The target is a PASTA domain-containing protein from Geodermatophilaceae, and the sequence shown may be one domain of it. The binder is a minibinder, a small designed protein of 94 residues.

Target sequence: MQAVGLIPTYLRTIDDLYLEPSRSLDDIYDVAVAPEATAEATAIETFRAQGYRQVGRSQLVTTSASSVDLTNDPAASPSPVLPNVVVTACVDVSQVQAIDQSGTSVVPPDRPRYLVQRLTVVNTNYPDATSWRVSAAPNAQAQSCDG
Starting binder sequence: SLPEKDLLFYLQVAINVIKNAKLQGKPEKERKELFSKAFERLFEAAEELGVEINEEMKKKIFDKIRSMLGDLLSEDELQEAFDVFDEALAEFNS

Folding the sequences together gives this model.
């Protein structure tokens, strides 16, 4: 399943955008589509506007597909139905810091080590293997990857 | 721009509707209804994103449809889709 294989590239792209303030936000569209692409680009813009930058990278610990639905009905009402896979990813953020312009961390020292993300990955041009994109990625802080 | 990149998703959905209708052999009335709905979704998305569907944007949209579907659809079939686009846009703006 190529949808799960997108997750490392998605996380790397997000990290790159937070690490490098001069990198074009257009890069998000290599790994995401609306509405997630817009939400993430806005979050990164807000982060940059505060003068923050990321130091360190997230680390993917686990991924698992929790559902697979390859129905391809772009004409469906009330919303298009595209092939989709829901992936649960546990991400170790212990090496990730956000620093302000003075170099001071703005991350609380008691931040939980992990983020658990539930990613909806859709194919916008099925069955083209290069057309998988994240359309939603809600997350929650976690003390462990159990879940 | 980011709003225009967001809009490409809805355009791709419309392109998939056109492609599927061709591959499934949908009769004229049914495929025109499908196209009209897909384009309405695109116009609604453009309105929410603040993207104006002016003549320049329409040319970009039509160029994208030709690029993606030109090997599958005849010129008459492409023109049908473009006519439905124009009719749906006029209705959306009325």
């Amino acid at each position: 399943m190529q949808a799960v294989g997108l997750i490392p590239t998605y996380l790397r792209t997000i990290d790159d955008l937070y690490l490098e303030p001069s990198r074009s936000l257009d890069d998000i569209y290599d790994v995401a589509v609306a509405p997630e692409a817009t939400a993430e680009a806005t979050a990164i813009e807000t982060f940059r506007a505060q003068g923050y930058r990321q130091v360190g990278r997230s680390q993917l610990v686990t991924t698992s597909a929790s559902s697979v639905d390859l129905t391809n009905d772009p004409a469906a009402s009330p919303s298009p139905v595209l092939p989709n896979v829901v992936v649960t990813a546990c991400v170790d953020v212990s090496q990730v810091q956000a620093i302000d312009q003075s170099g001071t961390s703005v991350v609380p020292p008691d931040r939980p080590r992990y983020l658990v993300q539930r990613l909806t990955v859709v194919n916008t041009n099925y069955p083209d293997a290069t057309s998988w994109r994240v359309s939603a990625a809600p997350n929650a802080q976690a003390q462990s990857c159990d879940g | 721009s980011l709003p225009e990149k967001d809009l490409l998703f809805y355009l791709q959905v419309a392109i998939n509707v056109i492609k599927n209708a061709k591959l499934q052999g949908k009769p004229e009335k049914e495929r025109k209804e499908l196209f009209s709905k897909a384009f309405e979704r695109l116009f609604e998305a453009a309105e929410e994103l603040g993207v104006e569907i002016n003549e320049e944007m329409k040319k970009k949209i039509f160029d994208k449809i030709r690029s993606m579907l030109g090997d599958l659809l005849s010129e008459d079939e492409l023109q049908e889709a473009f006519d439905v686009f124009d009719e749906a846009l006029a209705e959306f703006n009325s």

The site on the target combines helix and loop. Its helices offer L25, D26, Y29, T38, A41 and E45, a patch that mixes greasy, aromatic, polar and acidic side chains. Its loops add V33 and A34, then a proline-rich stretch from N72 through P74, A75 and A76 to P80 and L82, and finally T124, N125 and Y126.

The starting binder meets this surface mostly with its first helix. Near the start of that helix, the binder's L2, K5 and D6 sit by the target's D26 and Y29, with D6 also hydrogen-bonding to T38. Further along, F9 and Q12 reach T124, and F9 also touches V33 and L82. V13, N16, V17 and N20 then line up along P74 and its neighbors. From the binder's second helix, R41 hydrogen-bonds to the backbone of the proline-rich loop.

All structures and outcomes here are computed, not measured: the effect of each replacement is inferred from how a structure prediction model judges the interface. Each variant is built on the running best and compared with it. Try guessing each answer before reading on.

How should the V13L/N16Q variant be ranked against the running best in binding the target?

Prediction: Below the reference. The starting design stays the running best. Both positions are on the binder's first helix. V13 touches the target's P74 and P80; L13 keeps P80, gives up P74 and meets L82. N16 touches P74 and hydrogen-bonds to the backbone of T124; Q16 keeps P74 but bonds to N125 instead. The lost contacts with P74 and the T124 backbone may explain the drop, though this variant cannot say which replacement matters more.

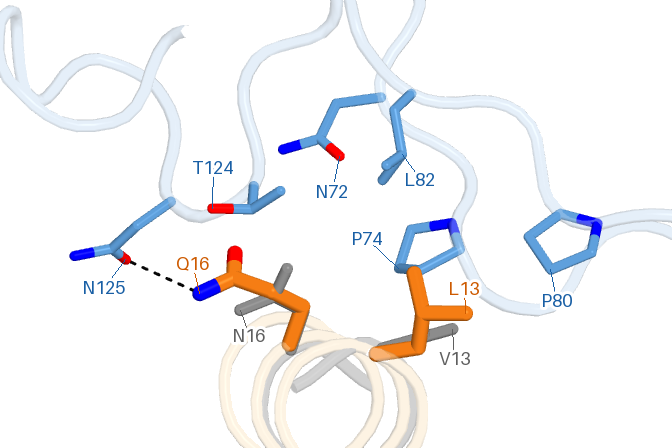
Close-up of V13L and N16Q with the target's P74, P80, L82, T124 and N125; old side chains are gray, new ones orange and target residues blue. The close-ups each come from a single predicted structure, whose polar contacts are dashed; the text follows the consensus of the predictions, so the two can differ.

I'd be very thankful if you could tell me whether the N20K variant loses or gains affinity relative to the running best.

Prediction: It loses affinity, and by a wide margin. The running best is unchanged. N20, late in the binder's first helix, rests against the target's P74. With K20 the model no longer settles on a trustworthy placement, so there are no new contacts to read. A plausible inference is that a longer, charged side chain suits the spot beside nonpolar P74 poorly.

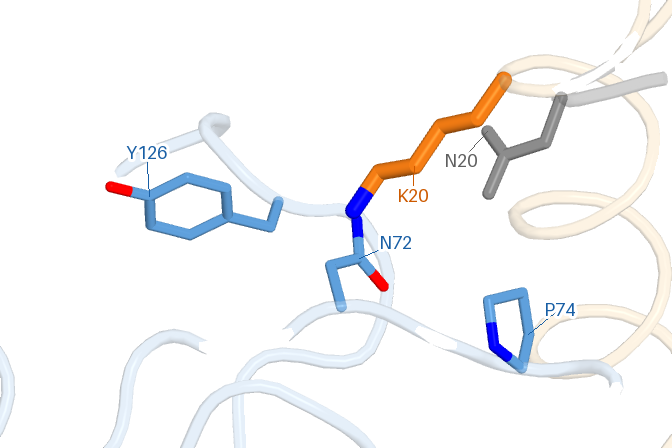
Close-up of N20K, laid onto the earlier design's pose, with the target's N72, P74 and Y126.

Any binding benefit from F9Y/N16Q?

Prediction: Yes, a predicted benefit, and this variant becomes the running best. Y9 keeps the contacts F9 has with the target's V33, L82 and T124. Q16 holds on to P74 and the hydrogen bond to the T124 backbone, and adds a hydrogen bond to N125. The binder's K19 also bonds to N125. Glutamine's longer polar side chain probably helps by serving both T124 and N125, but the replacements arrive together, so the credit stays shared.

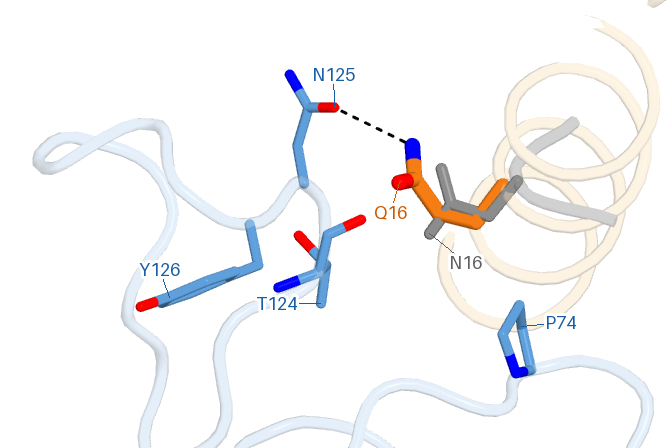
Close-up of N16Q with the target's P74, T124, N125 and Y126.

What does D6V/Y9F do to binding?

Prediction: It weakens binding severely, so the running best stays. Before the change, the binder's D6 hydrogen-bonds to the target's Y29 and T38, while Y9 lies against V33, L82 and T124. Afterward the model gives no placement worth trusting for either side chain. Valine cannot form the side-chain hydrogen bonds that aspartate makes, which is a likely part of the loss. This variant alone does not separate the effect of V6 from that of F9.

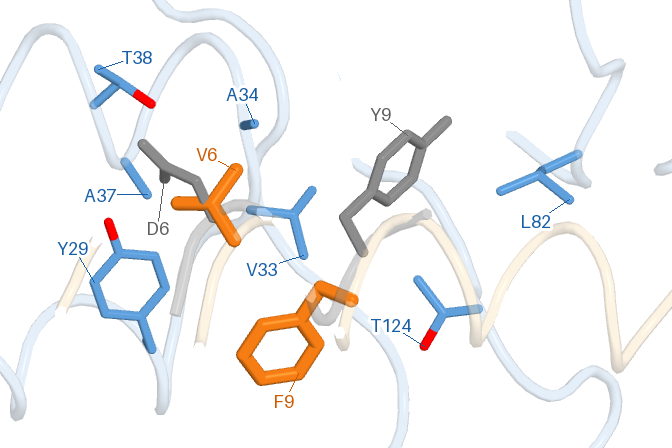
Close-up of D6V and Y9F, laid onto the earlier design's pose, with the target's Y29, V33, T38, L82 and T124.

How should the V13L variant be ranked against the running best in binding the target?

Prediction: Below the reference, and the running best is kept. Here the replacement stands alone, beside Y9 and Q16. V13 touches the target's P74 and P80; L13 trades P74 for L82. Nearby, the binder's Y9 drops L82 and picks up A34, and D6 no longer rests against T38. Leucine is as greasy as the site could ask for, so the likelier cost is its larger size, which comes with small shifts in its neighbors.

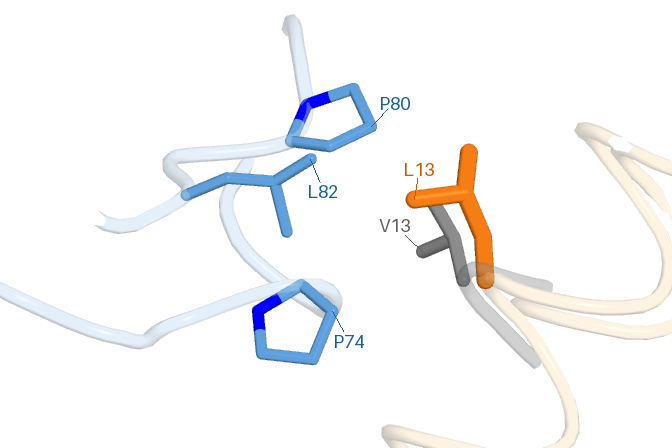
Close-up of V13L with the target's P74, P80 and L82.

I'd be very thankful if you could tell me whether the L8E variant loses or gains affinity relative to the running best.

Prediction: It gains affinity, and E8 is carried forward in the new running best. Residue 8 is on the binder's first helix, yet neither L8 nor E8 has a steady contact with the target. The changes appear elsewhere: the binder's N20 now hydrogen-bonds to the backbone of N72, and M68, on the third helix, touches N125. The contacts do not show how a replacement at position 8 would bring this about, so the cause stays open.

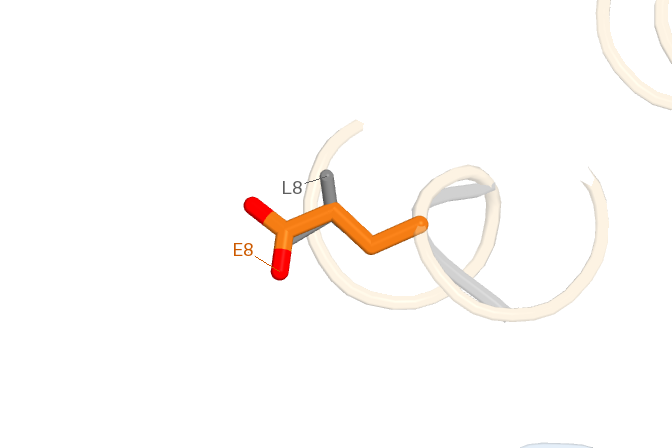
Close-up of L8E, where no target residue is close enough to be drawn.

Any binding benefit from K5T?

Prediction: None. It's a serious liability, and the running best does not change. The binder's K5, early in the first helix, lies against the target's D26 and Y29. T5 still touches Y29 but loses D26. Lysine is positively charged and D26 is negatively charged, so losing that attraction is a reasonable explanation for the predicted drop; threonine is also much shorter.

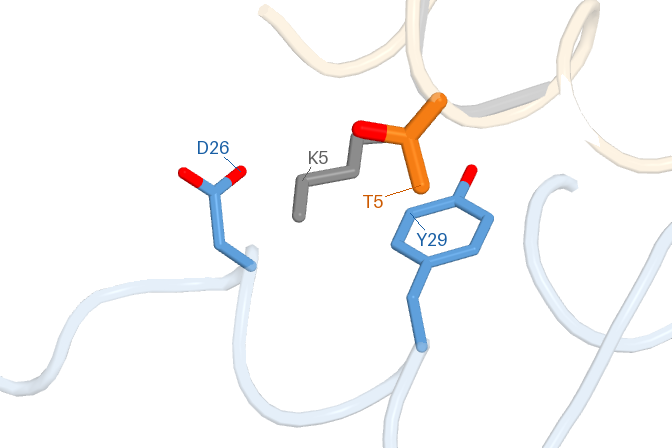
Close-up of K5T with the target's D26 and Y29.

What does Q16L do to binding?

Prediction: It weakens binding, and Q16 stays in the running best. Q16 touches the target's P74 and T124, and hydrogen-bonds to N125 and to the T124 backbone. L16 keeps only the contact with P74. The binder's K19 also loses its hydrogen bond to N125. Leucine has no polar group with which to replace those bonds, which probably accounts for much of the loss.

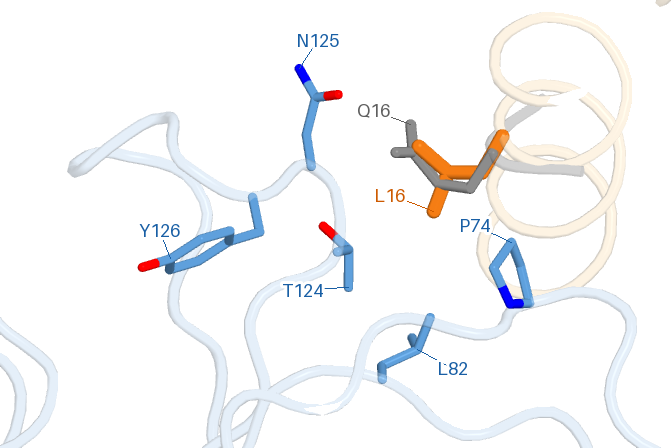
Close-up of Q16L with the target's P74, T124 and N125.

How should the Y9F variant be ranked against the running best in binding the target?

Prediction: Level with the reference. The running best keeps Y9. Both side chains rest against the target's V33 and L82, and F9 also touches T124. The ring seems to do the work here, with tyrosine's hydroxyl adding little. This also sheds light on the D6V/Y9F variant: since F9 alone is tolerated, V6 is the likelier source of that large loss, although the background differs at position 8.

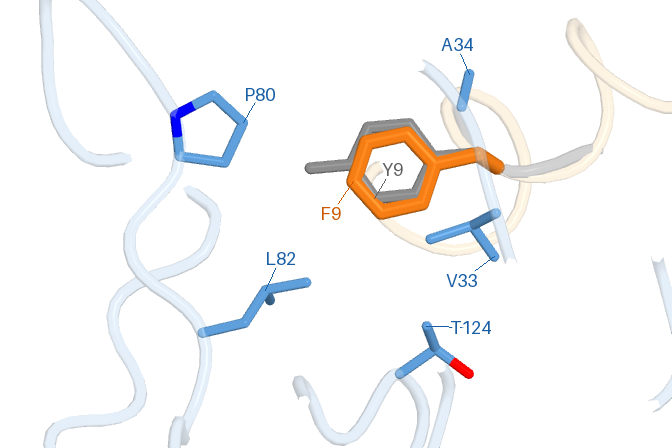
Close-up of Y9F with the target's V33, L82 and T124.

I'd be very thankful if you could tell me whether the Q16H variant loses or gains affinity relative to the running best.

Prediction: It loses affinity, and heavily, so Q16 remains. The contacts alone would not suggest this. H16 still touches the target's P74 and T124, still hydrogen-bonds to the T124 backbone, and gains a bond to N72. What goes missing is the hydrogen bond to N125, now only a packing contact. Histidine's bulkier, stiffer ring may fit less well than glutamine's flexible chain, but the size of the drop is not really explained.

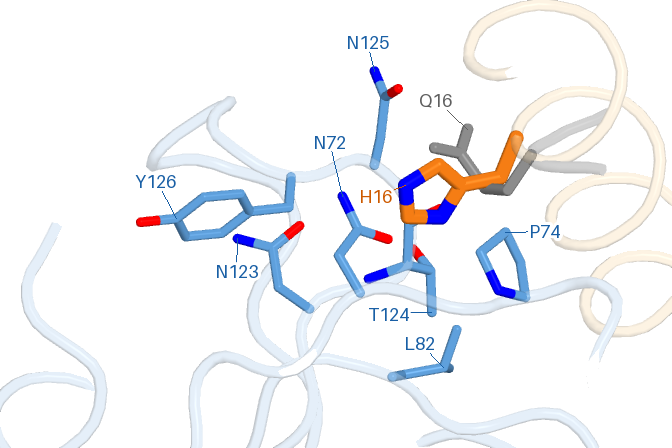
Close-up of Q16H with the target's N72, P74, T124 and N125.

Any binding benefit from L2R?

Prediction: No benefit, no harm. The running best keeps L2. At the start of the binder's first helix, L2 touches the target's L25. R2 leaves L25, lies against Y29 and A41, and forms a salt bridge with E45. The opposite charges of arginine and E45 make that pairing sensible, and it probably compensates for the lost greasy contact without adding anything beyond it.

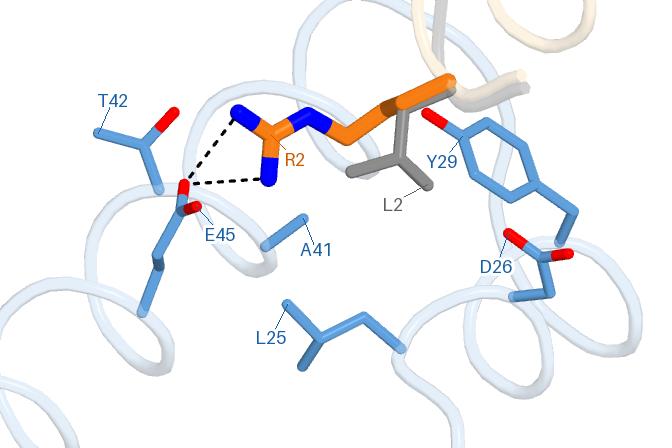
Close-up of L2R with the target's L25, Y29, A41 and E45.

What does L2F/V17S do to binding?

Prediction: It weakens binding severely, and neither replacement is kept. F2 gains ground on paper, touching the target's Y29 and A41 as well as L25. S17, further along the same binder helix, keeps P74 but loses the contact V17 makes with A75. Serine is smaller and more polar than valine, so it probably suits this nonpolar spot less well. Still, the variant does not show how the loss divides between the replacements.

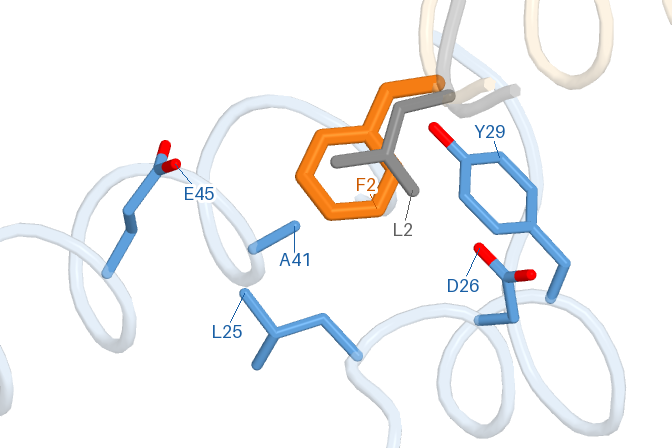
Close-up of L2F with the target's L25, Y29 and A41.

How should the R41L variant be ranked against the running best in binding the target?

Prediction: Below the reference, so R41 stays in the running best. On the binder's second helix, R41 hydrogen-bonds to the backbone of the target's P74 and A76 and touches P80. L41 retains only P80. Leucine's side chain cannot hydrogen-bond, so the lost hold on the loop's backbone is the natural explanation.

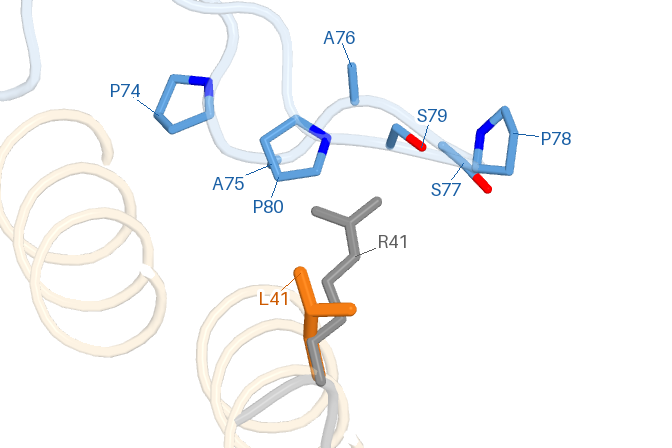
Close-up of R41L with the target's P74, A76 and P80.

I'd be very thankful if you could tell me whether the K5E/V13K variant loses or gains affinity relative to the running best.

Prediction: It loses affinity by a wide margin, and the running best stands. The binder's K5 lies against the target's D26 and Y29, and V13 against P74 and P80. With E5 and K13 the model finds no dependable placement for either. E5 would put a negative charge near acidic D26, and K13 a positive charge among prolines. Either could plausibly hurt, and the variant does not tell them apart.

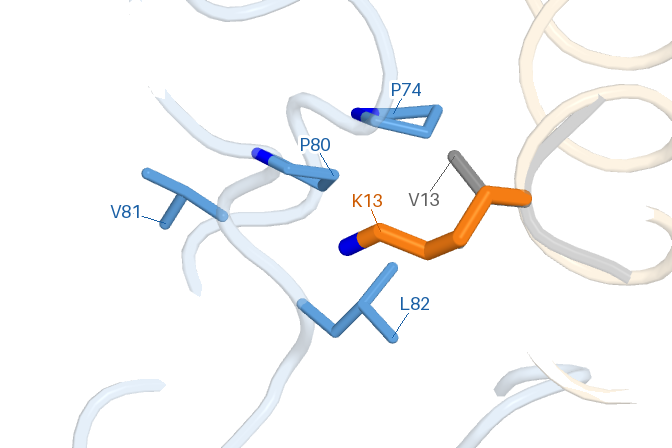
Close-up of V13K, laid onto the earlier design's pose, with the target's P74, P80 and L82.

Any binding benefit from D6E/V13L?

Prediction: Yes, a predicted benefit, and this variant becomes the running best. E6 keeps D6's hydrogen bonds to the target's Y29 and T38. L13 again swaps P74 for L82 while holding P80. At the front of the binder, the backbones of S1 and L2 now hydrogen-bond to D26, and L2 touches A41. Some contacts are lost, including R41's bond to the A76 backbone. Since V13L alone is predicted to be worse in an earlier background, the gain probably depends on E6 or on the pairing, but D6E is not tested alone.

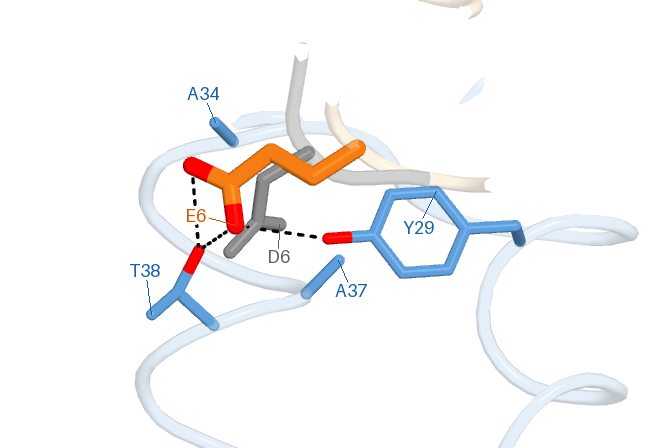
Close-up of D6E with the target's Y29, A34 and T38.

What does M68Q do to binding?

Prediction: Nothing notable; binding holds steady, and the running best keeps M68. This residue is on the binder's third helix, at the fringe of the interface. Both M68 and Q68 graze the target's N125 and do little else. With so slight a contact, it is unsurprising that exchanging a greasy side chain for a polar one changes almost nothing.

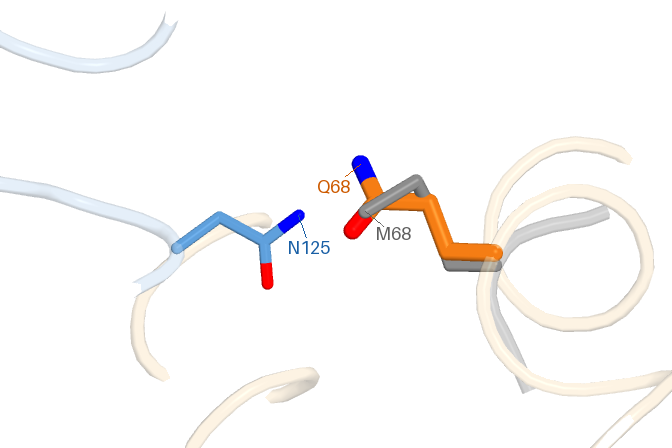
Close-up of M68Q with the target's N125.

How should the S1L variant be ranked against the running best in binding the target?

Prediction: Far below the reference, and S1 is kept. S1 sits in the loop just ahead of the binder's first helix, where its backbone hydrogen-bonds to the target's D26. L1 touches A41 instead and loses that bond. Its neighbor L2 also loses its backbone bond to D26, along with its contact with A41. A large greasy side chain probably suits this spot near an acidic residue less well than small, polar serine.

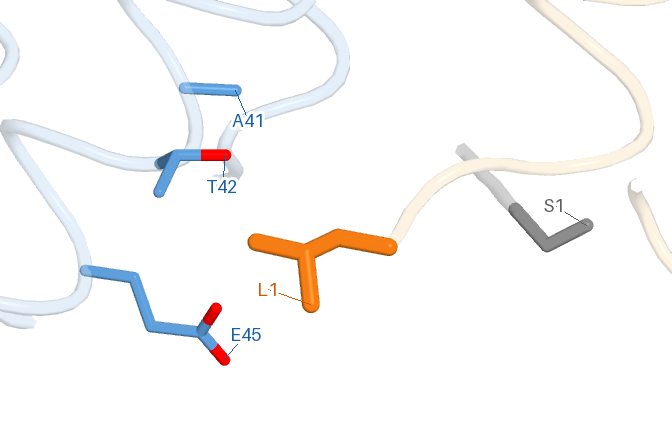
Close-up of S1L, with the old binder laid onto the new pose, and the target's A41, T42 and E45.

I'd be very thankful if you could tell me whether the L2F variant loses or gains affinity relative to the running best.

Prediction: It loses affinity, and L2 stays. L2 touches the target's L25, Y29 and A41, and its backbone hydrogen-bonds to D26. F2 keeps the backbone bond, Y29 and A41, but exchanges L25 for T38. The bulkier ring probably fits this patch less well, giving up a greasy partner for a more polar one.

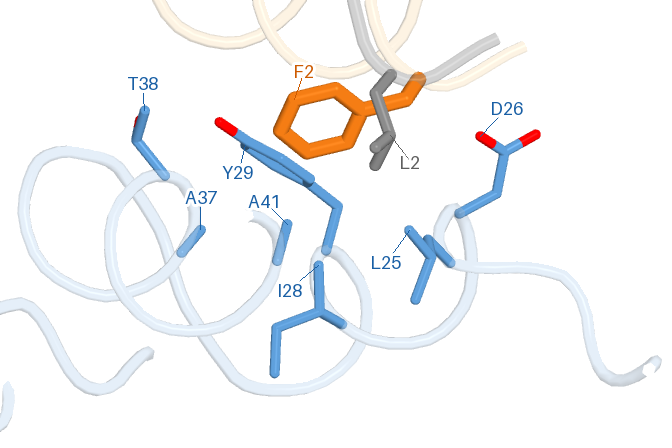
Close-up of L2F with the target's L25, D26, Y29, T38 and A41.

The overall best is therefore the D6E/V13L variant, which also carries L8E, F9Y and N16Q from earlier rounds. It is predicted to bind far better than the starting design.

Final binder sequence: SLPEKELEYYLQLAIQVIKNAKLQGKPEKERKELFSKAFERLFEAAEELGVEINEEMKKKIFDKIRSMLGDLLSEDELQEAFDVFDEALAEFNS

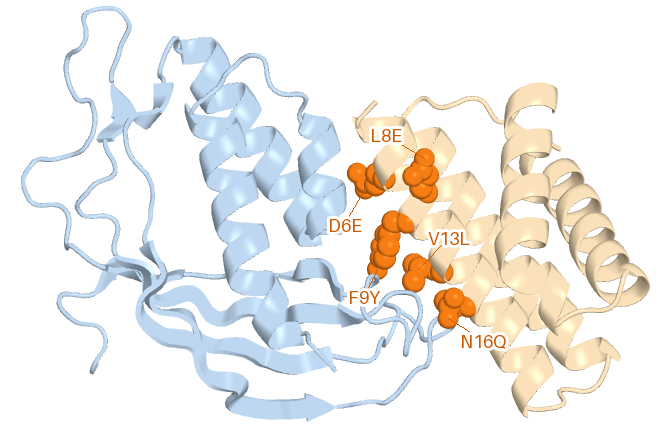
The whole final complex, with the target pale blue, the binder pale orange and the side chains that differ from the start shown as orange spheres.

What does this target want from a binder? The predictions favor a first helix whose character changes along its length.

At the front, they favor a small polar residue at position 1 and leucine at position 2, where phenylalanine is predicted to be worse; arginine, which can pair with the target's E45, comes out level in an earlier background. Position 5 calls for lysine beside D26: threonine is far worse, and so is glutamate, though only tested alongside V13K. Position 6 wants an acid that can hydrogen-bond to Y29 and T38. Valine there is the probable culprit in a failed pair, and glutamate appears in a successful one.

In the middle, position 9 wants an aromatic ring against V33 and its neighbors, with phenylalanine and tyrosine about equal. Position 13 wants a greasy side chain facing P80. Leucine's value depends on its surroundings, since it is worse alone but part of a gain with E6. Lysine there looks risky, though it is tested only in a pair.

Position 16 rewards glutamine, which can serve P74, T124 and N125 together; leucine is worse and histidine far worse. Valine at 17 suits P74 and A75, although serine is never tested alone. Position 20 favors asparagine and strongly disfavors lysine. On the second helix, arginine at 41 earns its place by gripping the loop's backbone.

Away from the contacts, position 68 is forgiving, while glutamate at 8 helps for reasons the contacts do not reveal. The main things to avoid are charge placed among the prolines, greasy replacements where hydrogen bonds are needed, and the assumption that a longer contact list means tighter predicted binding.